The target is FliS from Sphingomonadales, a flagellar export chaperone that escorts flagellin in bacteria. The site is a helical surface with a hydrophobic middle and glutamates and basic residues around the edge. The binder is a 120-residue nanobody, numbered sequentially along the chain rather than by an antibody scheme.

Target sequence: MAANPYELVAVLFEELRDTLNLMIESARRNDDARMFQYRAKSLAILSGLDESLNFEVAGELAQTLHIIYTEAAKRIQSETRESLIERVESAREMIHEIEKAWAAIAIPN

Starting nanobody: EVQLAESGGGLVEPGGSLRLSCAASGRISDILFSGWGRQAPGKQRELVATILKGGYPAYVDSVKGRFTISRDNAKNTVYLQMNSLKPEDTAVYYCNAILSLFGPDGGRSWGQGTQVTVSS

Structure prediction before any mutation:
């Protein structure tokens, strides 16, 4: 059974959060290959979320989400290794707040 | 509905600082996104900074490192600290609130604006 559009977006947020967790775990183990793999996946999901924004319909909300997705992407691409884990953790928390707000508009079935 | 009132604008020389304030009529801890936008003469209004309900800020590149958004839940106020101001920062600055992901921003989400002019 196909999920409705809201549920598909919710799945993307969940997958992004899980992938960021895996990125953090890989960075802590000094497993660069997996860390870069999860970074690439996280960036792809963020790009998809950003490309789905409809500025003509959503207006300032779309502009706000674009800024947030852009900031999350920058934090996980940081070249300063001393703060990489902290930056990825903050990106995860920003996305999780949106995920929770998205879940709050769910309609019981 | 949330009513927003901006203050703190003015005339400042390049390199100077200003702190903008935005007083809200509702509890800002209930607002999903609080932010600041600006509109320069002849240009479209652009968002420059936002702060999530949980306190996480985000900025556009042109102001990152120079501007800091913050909020004081007890005073029901959102702030924009602007440092190292440049002439290109000249604009009317508007406070913004987005209460939820439902529909088109839940009514009026902008204040009347406060003028910031950076000129020698």
């Amino acid at each position: 059974m196909a999920a409705n559009p809201y549920e598909l977006v919710a799945v993307l947020f969940e997958e992004l959060r899980d992938t960021l967790n895996l990125m953090i775990e890989s960075a802590r183990r000094n497993d660069d290959a997996r860390m870069f793999q999860y970074r690439a996946k996280s960036l792809a999901i963020l790009s998809g979320l950003d490309e789905s924004l409809n500025f003509e319909v959503a207006g300032e909300l779309a502009q706000t989400l674009h800024i947030i997705y852009t900031e999350a992407a920058k934090r996980i691409q940081s070249e300063t290794r001393e703060s990489l884990i902290e930056r990825v953790e903050s990106a995860r928390e920003m996305i999780h707040e949106i995920e929770k707000a998205w879940a709050a508009i769910a309609i019981p079935n | 509905e949330v009513q927003l009132a901006e203050s703190g604008g003015g005339l400042v020389e390049p390199g100077g600082s200003l702190r903008l304030s935005c007083a809200a009529s509702g509890r800002i801890s209930d607002i999903l996104f609080s932010g600041w936008g600006r509109q320069a003469p002849g240009k479209q209004r652009e968002l420059v900074a936002t702060i999530l309900k949980g306190g996480y800020p985000a900025y556009v590149d042109s102001v990152k490192g120079r501007f800091t958004i913050s909020r004081d839940n007890a005073k029901n106020t959102v702030y924009l600290q602007m440092n190292s101001l440049k002439p290109e920062d000249t604009a009317v600055y508007y406070c913004n609130a987005i209460l939820s992901l439902f529909g088109p921003d839940g009514g009026r989400s902008w204040g009347q604006g406060t003028q910031v002019t950076v000129s020698s």

All structures here are models, and every gain, loss or tie in binding is calculated rather than measured.

At the start, the nanobody's F33 in CDR1 lies against target L61, T64, L65, I68 and I98. CDR2 covers the area around target M94 and E97, while CDR3 reaches toward target W102 and I105. The framework joins in too, with R45, D61 and K64 forming salt bridges to target E60, K74 and E71, respectively. Each mutant is made from the working design, meaning the best so far, and compared with it. Mutations are always in the nanobody.

The first mutant combines L52F and Y56P in CDR2. L52 rests against target I68, M94 and E97, and Y56 against target E93, M94 and E97. The pair is predicted to weaken binding. The mutant cannot be placed reliably, so its contacts are unknown. Phenylalanine may crowd the site, or proline may cost the ring's packing and strain the loop.

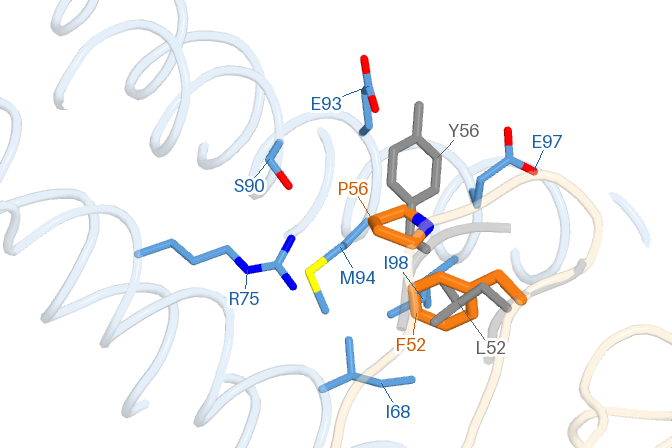
L52F and Y56P near target I68, M94 and E97, with old side chains gray, new ones orange and target residues blue. Only one of the repeated predictions is pictured each time, with dashes for its possible hydrogen bonds; some don't hold up in repeat predictions, and the text doesn't count them.

Next come L32V in CDR1 and F102W in CDR3, where L32 touches target A101 and F102 touches target I105. Predicted affinity is lower, and no trustworthy complex emerges. Valine shortens one hydrophobic contact while tryptophan enlarges another, and either could spoil the fit.

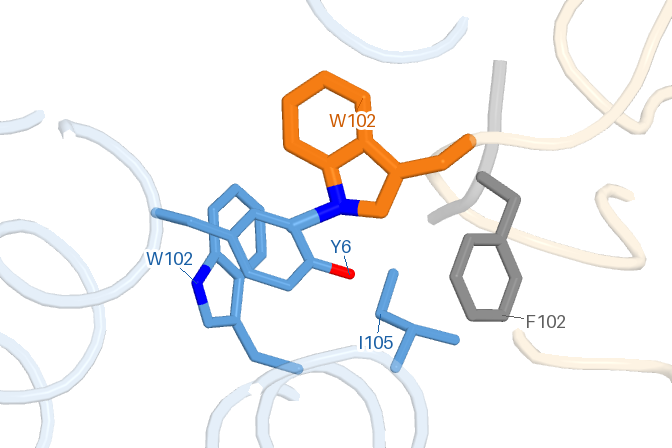
F102W with target Y6, W102 and I105.

Y56A removes the ring lying along target E93, M94 and E97, and comes with D105Y at a CDR3 position that has no consistent contact. This mutant is disfavored by the calculation, and its placement is uncertain. Both proline and alanine give up the broad surface of Y56, which suggests the ring is useful, though neither is tested alone.

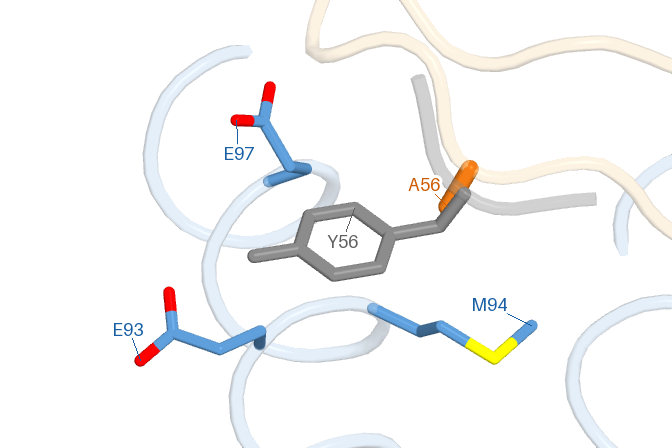
Y56A beside target E93, M94 and E97.

Another mutant pairs L52F, at the contact with target I68, M94 and E97, with G55K, where the glycine only grazes target E97. These mutations are expected to hurt, and the binding mode is unresolved. Lysine near glutamate looks attractive, but any benefit may be outweighed by the bulkier residue 52 or by losing a flexible glycine in the turn.

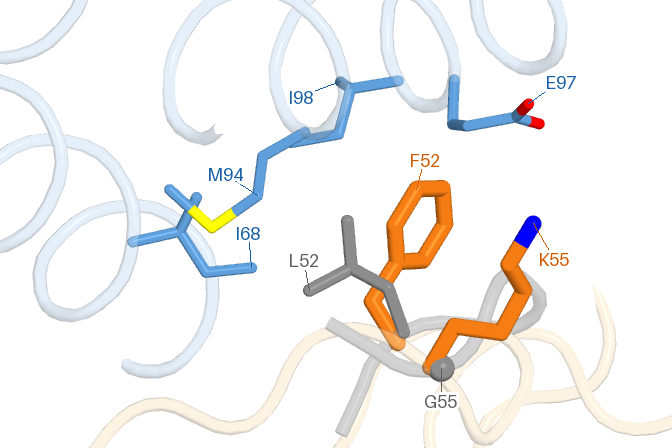
L52F and G55K with target I68, M94, E97 and I98.

K53R and G54S change the same CDR2 turn. K53 makes only glancing contact with target E97, while G54 hydrogen bonds to it through the backbone. Predicted affinity is much higher, and this becomes the working design. R53 now makes its own backbone hydrogen bond to E97, and S54 keeps the backbone bond and adds one from its side chain. The turn probably cradles the carboxylate with well-placed donors, although the credit cannot be divided between the mutations.

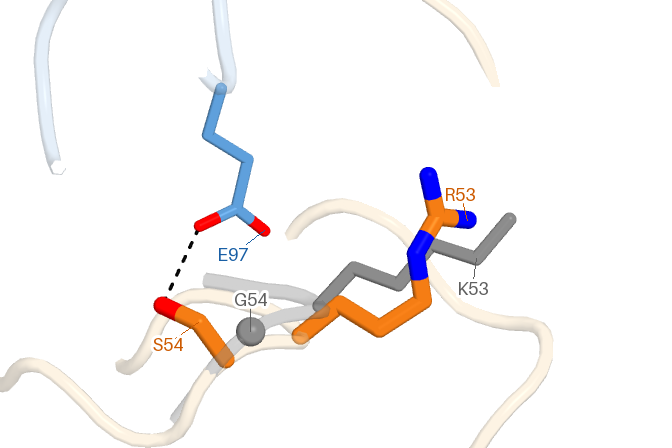
K53R and G54S beside target E97.

On that background, S54I replaces the serine bonded to target E97, and A58Y enlarges a CDR2 alanine sitting against target I67 and E71. The combination is predicted to be strongly deleterious, with no dependable model of the complex. Isoleucine has no hydroxyl to offer the glutamate, and tyrosine may not fit where a methyl group lies against the helix.

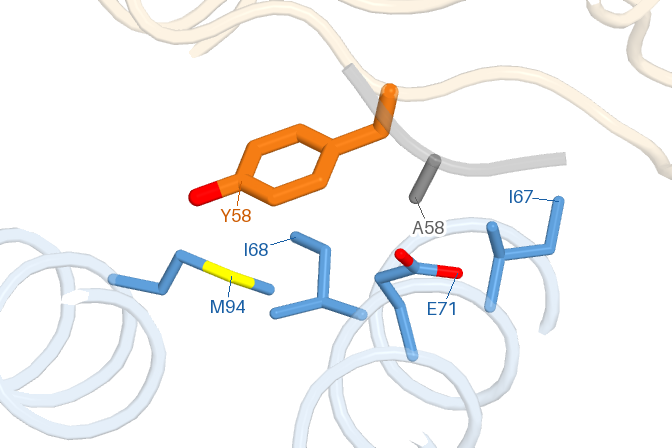
A58Y with target I67, I68, E71 and M94.

L101W changes a single CDR3 residue, a leucine nestled among target L61, A101, W102 and I105. It is predicted to weaken binding. The tryptophan loses those contacts and merely brushes target A104, while the contact with target I67 passes from nanobody L47 to T50. The likely explanation is that the indole is too large for the leucine's niche and gets displaced.

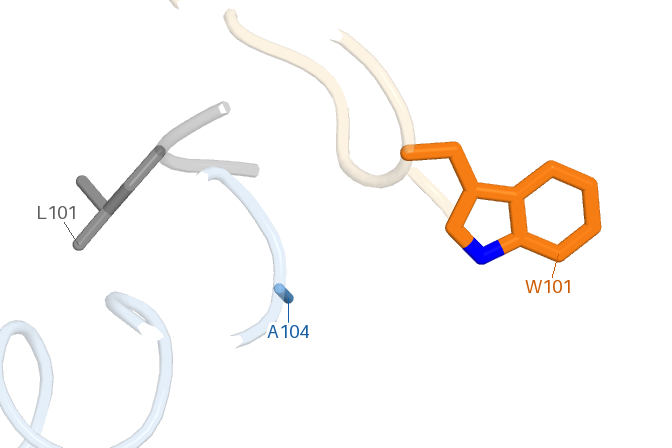
L101W near target A104, with the old binder superposed on the new pose.

L32F and A58P alter the residue touching target A101 and the one touching target I67 and E71. The calculation strongly disfavors them and gives no reliable pose. Phenylalanine may be too bulky at 32, while proline at 58 removes a backbone NH and could distort the strand leaving CDR2.

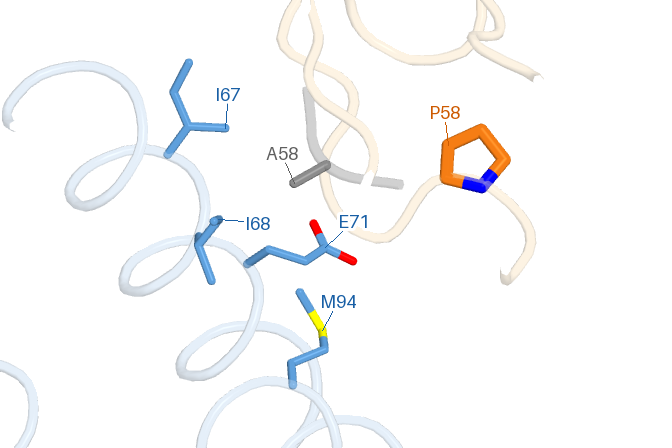
A58P with target I67, I68, E71 and M94, the mutant superposed on the working design's pose.

L52R and G107R introduce arginines at the leucine contacting target I68, M94 and E97, and at a CDR3 glycine that just reaches target E60. They are expected to hurt badly, and where the mutant would sit is unclear. Despite the nearby glutamates, arginine at 52 would probably push a charge into a largely nonpolar spot. G107R may contribute as well.

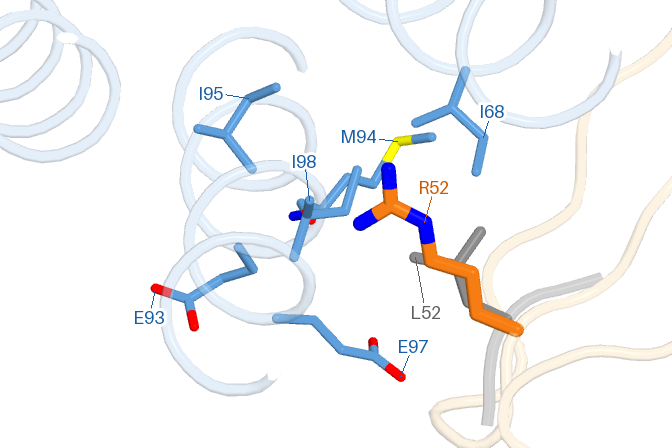
L52R among target I68, E93, M94, E97 and I98, the mutant superposed on the working design's pose.

S54Y comes together with I98W. S54 hydrogen bonds to target E97, and the nanobody's I98 in CDR3 leans on target E60 and L61. Predicted affinity drops sharply, and no convincing arrangement is found. Tyrosine carries its hydroxyl much farther out than serine does, and tryptophan could prop CDR3 away from the helix.

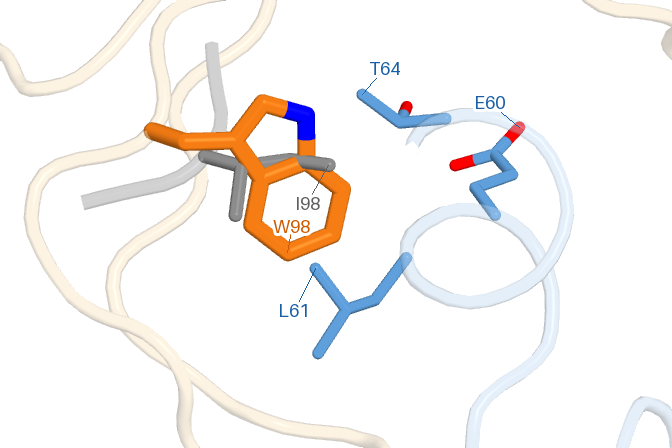
I98W with target E60, L61 and T64.

S54T, on its own, adds just a methyl group to the serine that bonds to target E97. It is predicted to weaken binding severely, leaving the pose in doubt. Since the hydroxyl is still there, shape is the likely problem: a branched side chain may crowd the turn or shift its backbone. That would also fit the isoleucine and tyrosine results, with only small residues suiting this position.

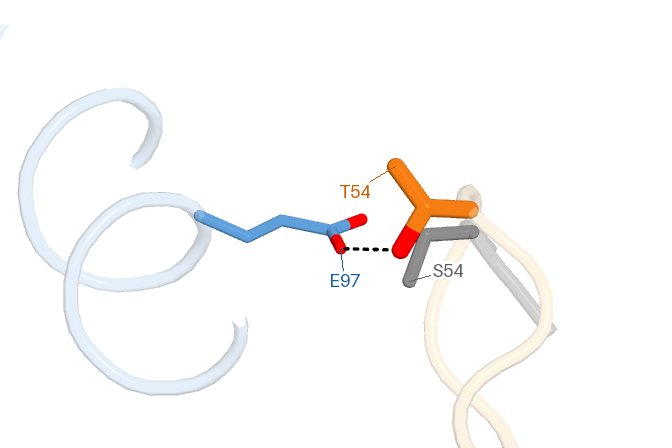
S54T beside target E97.

L32I swaps the leucine touching target A101 for its isomer. This is strongly disfavored by the calculation, and the complex cannot be modelled with confidence. A modest contact does not explain so large an effect. Given the valine and phenylalanine mutants too, leucine's particular shape may help support CDR1 and the neighboring F33.

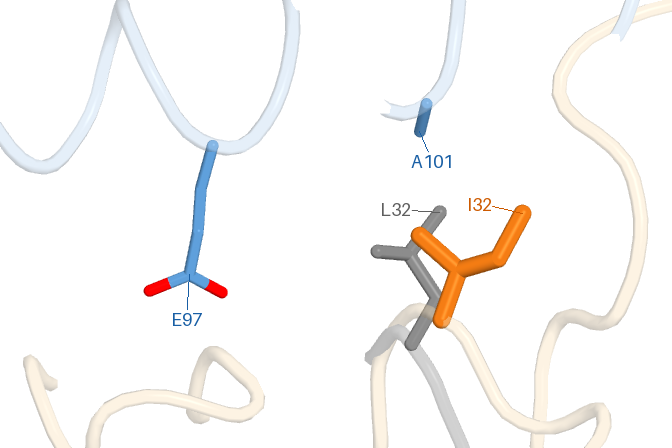
L32I with target E97 and A101.

P57K and L101Y involve different loops. The backbone of P57 in CDR2 hydrogen bonds to target R75, and L101 fits among target L61, A101, W102 and I105. The mutant is predicted to be highly deleterious, and its contacts cannot be established. Tyrosine may meet the same size problem as tryptophan, while lysine gives up proline's rigidity and brings positive charge near an arginine.

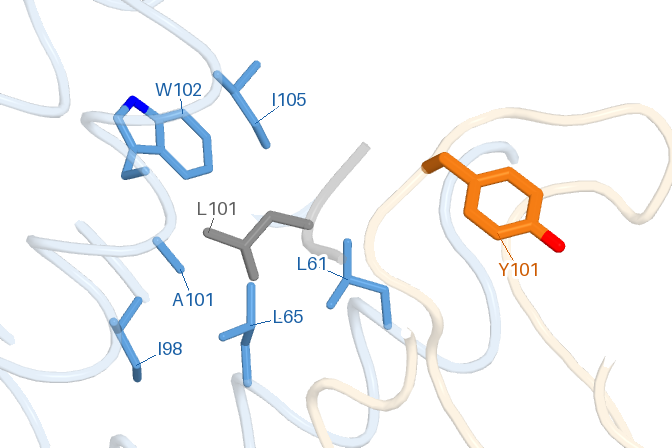
L101Y among target L61, L65, I98, A101, W102 and I105, the mutant superposed on the working design's pose.

G103I adds a side chain at a CDR3 position with no persistent target contact. It is predicted to be beneficial and joins the working design. The isoleucine only skims target L61. Meanwhile, nanobody L47 trades target I67 for E60, and F102 loses a contact with target Y6. These shifts do not clearly account for the gain, though replacing glycine may stiffen the loop in a useful shape.

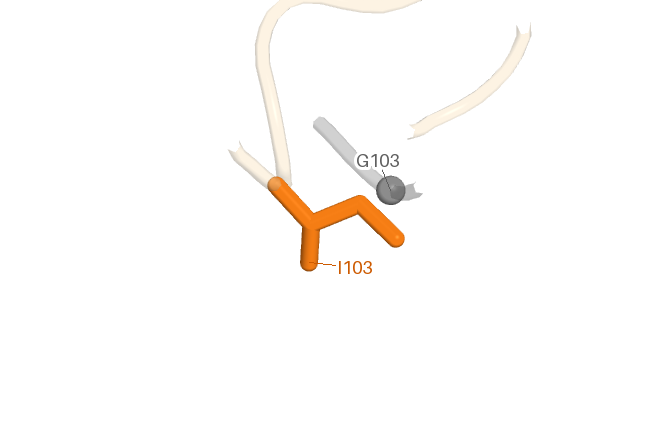
G103I, with no target residue close enough to be drawn.

L52G strips away the side chain lying against target I68, M94 and E97. Predicted affinity is lower. The glycine keeps only a faint contact with E97, and nanobody F33 loses target L61 and L65, although I103 picks up target V57. Removing the leucine probably leaves a gap and loosens the central packing. Together with the phenylalanine and arginine mutants, this points to a medium-sized aliphatic residue at 52.

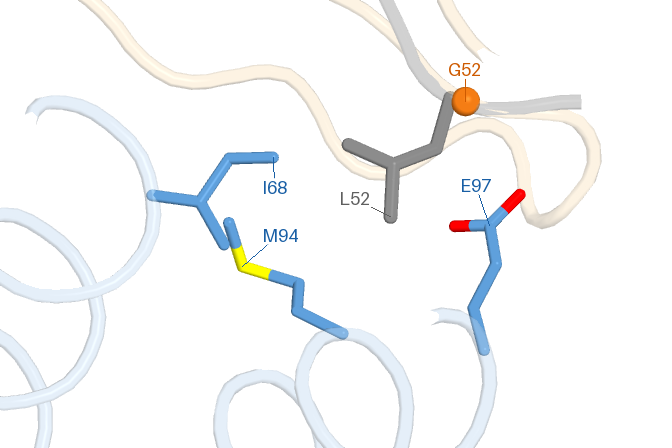
L52G with target I68, M94 and E97.

R53S is paired with S100R. R53 bonds to target E97 through its backbone, and S100 in CDR3 has no regular contact. The pair is expected to hurt a great deal. S53 actually keeps the backbone bond and adds a side-chain one, while R100 grazes target A104 and I105 and nanobody I98 gains target E60. However, nanobody F33 loses target L65, L101 loses target A101, and P57 loses its bond to target R75. An extra hydrogen bond apparently cannot make up for a disturbed interface, though either mutation could be the cause.

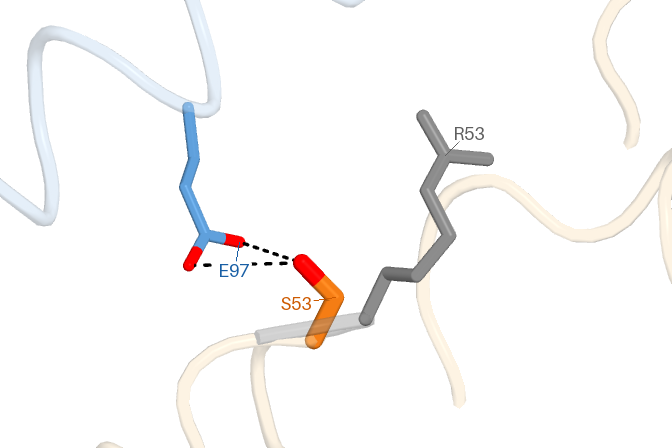
R53S beside target E97.

F102N and P104L both sit in CDR3, where F102 touches target I105 and P104 has no stable contact. They are predicted to strengthen binding and are carried into the working design. N102 still meets target I105, L104 remains without a lasting contact, and nanobody I98 gains target E60. The contacts explain little here. The loop may settle better without the proline or the large ring, the latter being consistent with the earlier F102W mutant.

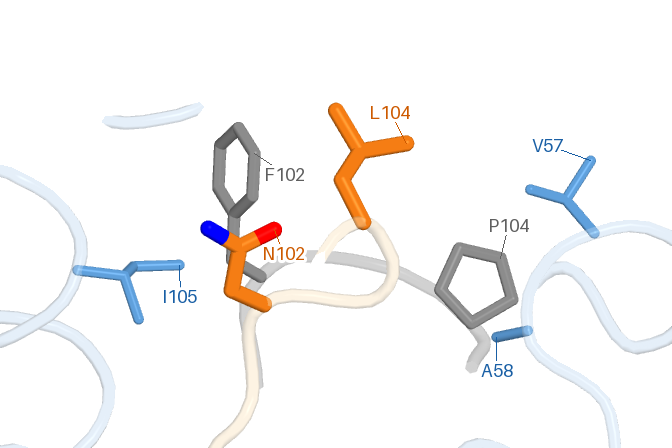
F102N and P104L with target V57, A58 and I105.

That design is the best overall, carrying K53R, G54S, F102N, G103I and P104L. Its predicted binding is far stronger than that of the starting nanobody, and its interface is modelled with confidence.

Final nanobody: EVQLAESGGGLVEPGGSLRLSCAASGRISDILFSGWGRQAPGKQRELVATILRSGYPAYVDSVKGRFTISRDNAKNTVYLQMNSLKPEDTAVYYCNAILSLNILDGGRSWGQGTQVTVSS

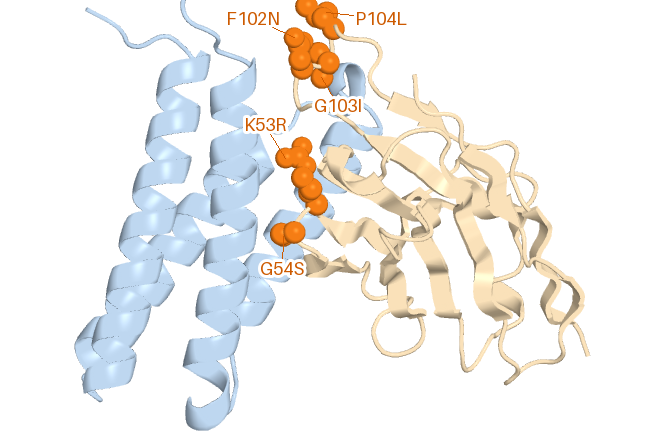
The final complex, with the target pale blue, the nanobody pale orange and side chains that differ from the start shown as orange spheres.

For this target, the predictions favor a closely fitted hydrophobic center. Nanobody F33, never mutated here, covers target L61, T64, L65, I68 and I98. Leucine is the preferred residue at nanobody 52 against target I68 and M94, at 101 against target A101, W102 and I105, and at 32 beside target A101. With weaker evidence from double mutants, the calculations also favor keeping the nanobody's Y56 ring, P57, small A58 and aliphatic I98.

The key polar feature appears to be target E97, held by the backbone of nanobody R53 and S54 and by the small serine's hydroxyl. Around the rim, the final model pairs nanobody D61 with target K74, K64 with target E71, and R108 with target E60, though none of these pairs is tested directly. The outer part of CDR3 looks the most adaptable, with N102, I103 and L104 favored despite limited contact.

What the predictions argue against is aromatic bulk in the leucine sites, branching next to the backbone at nanobody 32 or 54, and a gap or a charge at 52. They also give little support for adding a positive side chain simply because a target glutamate is nearby.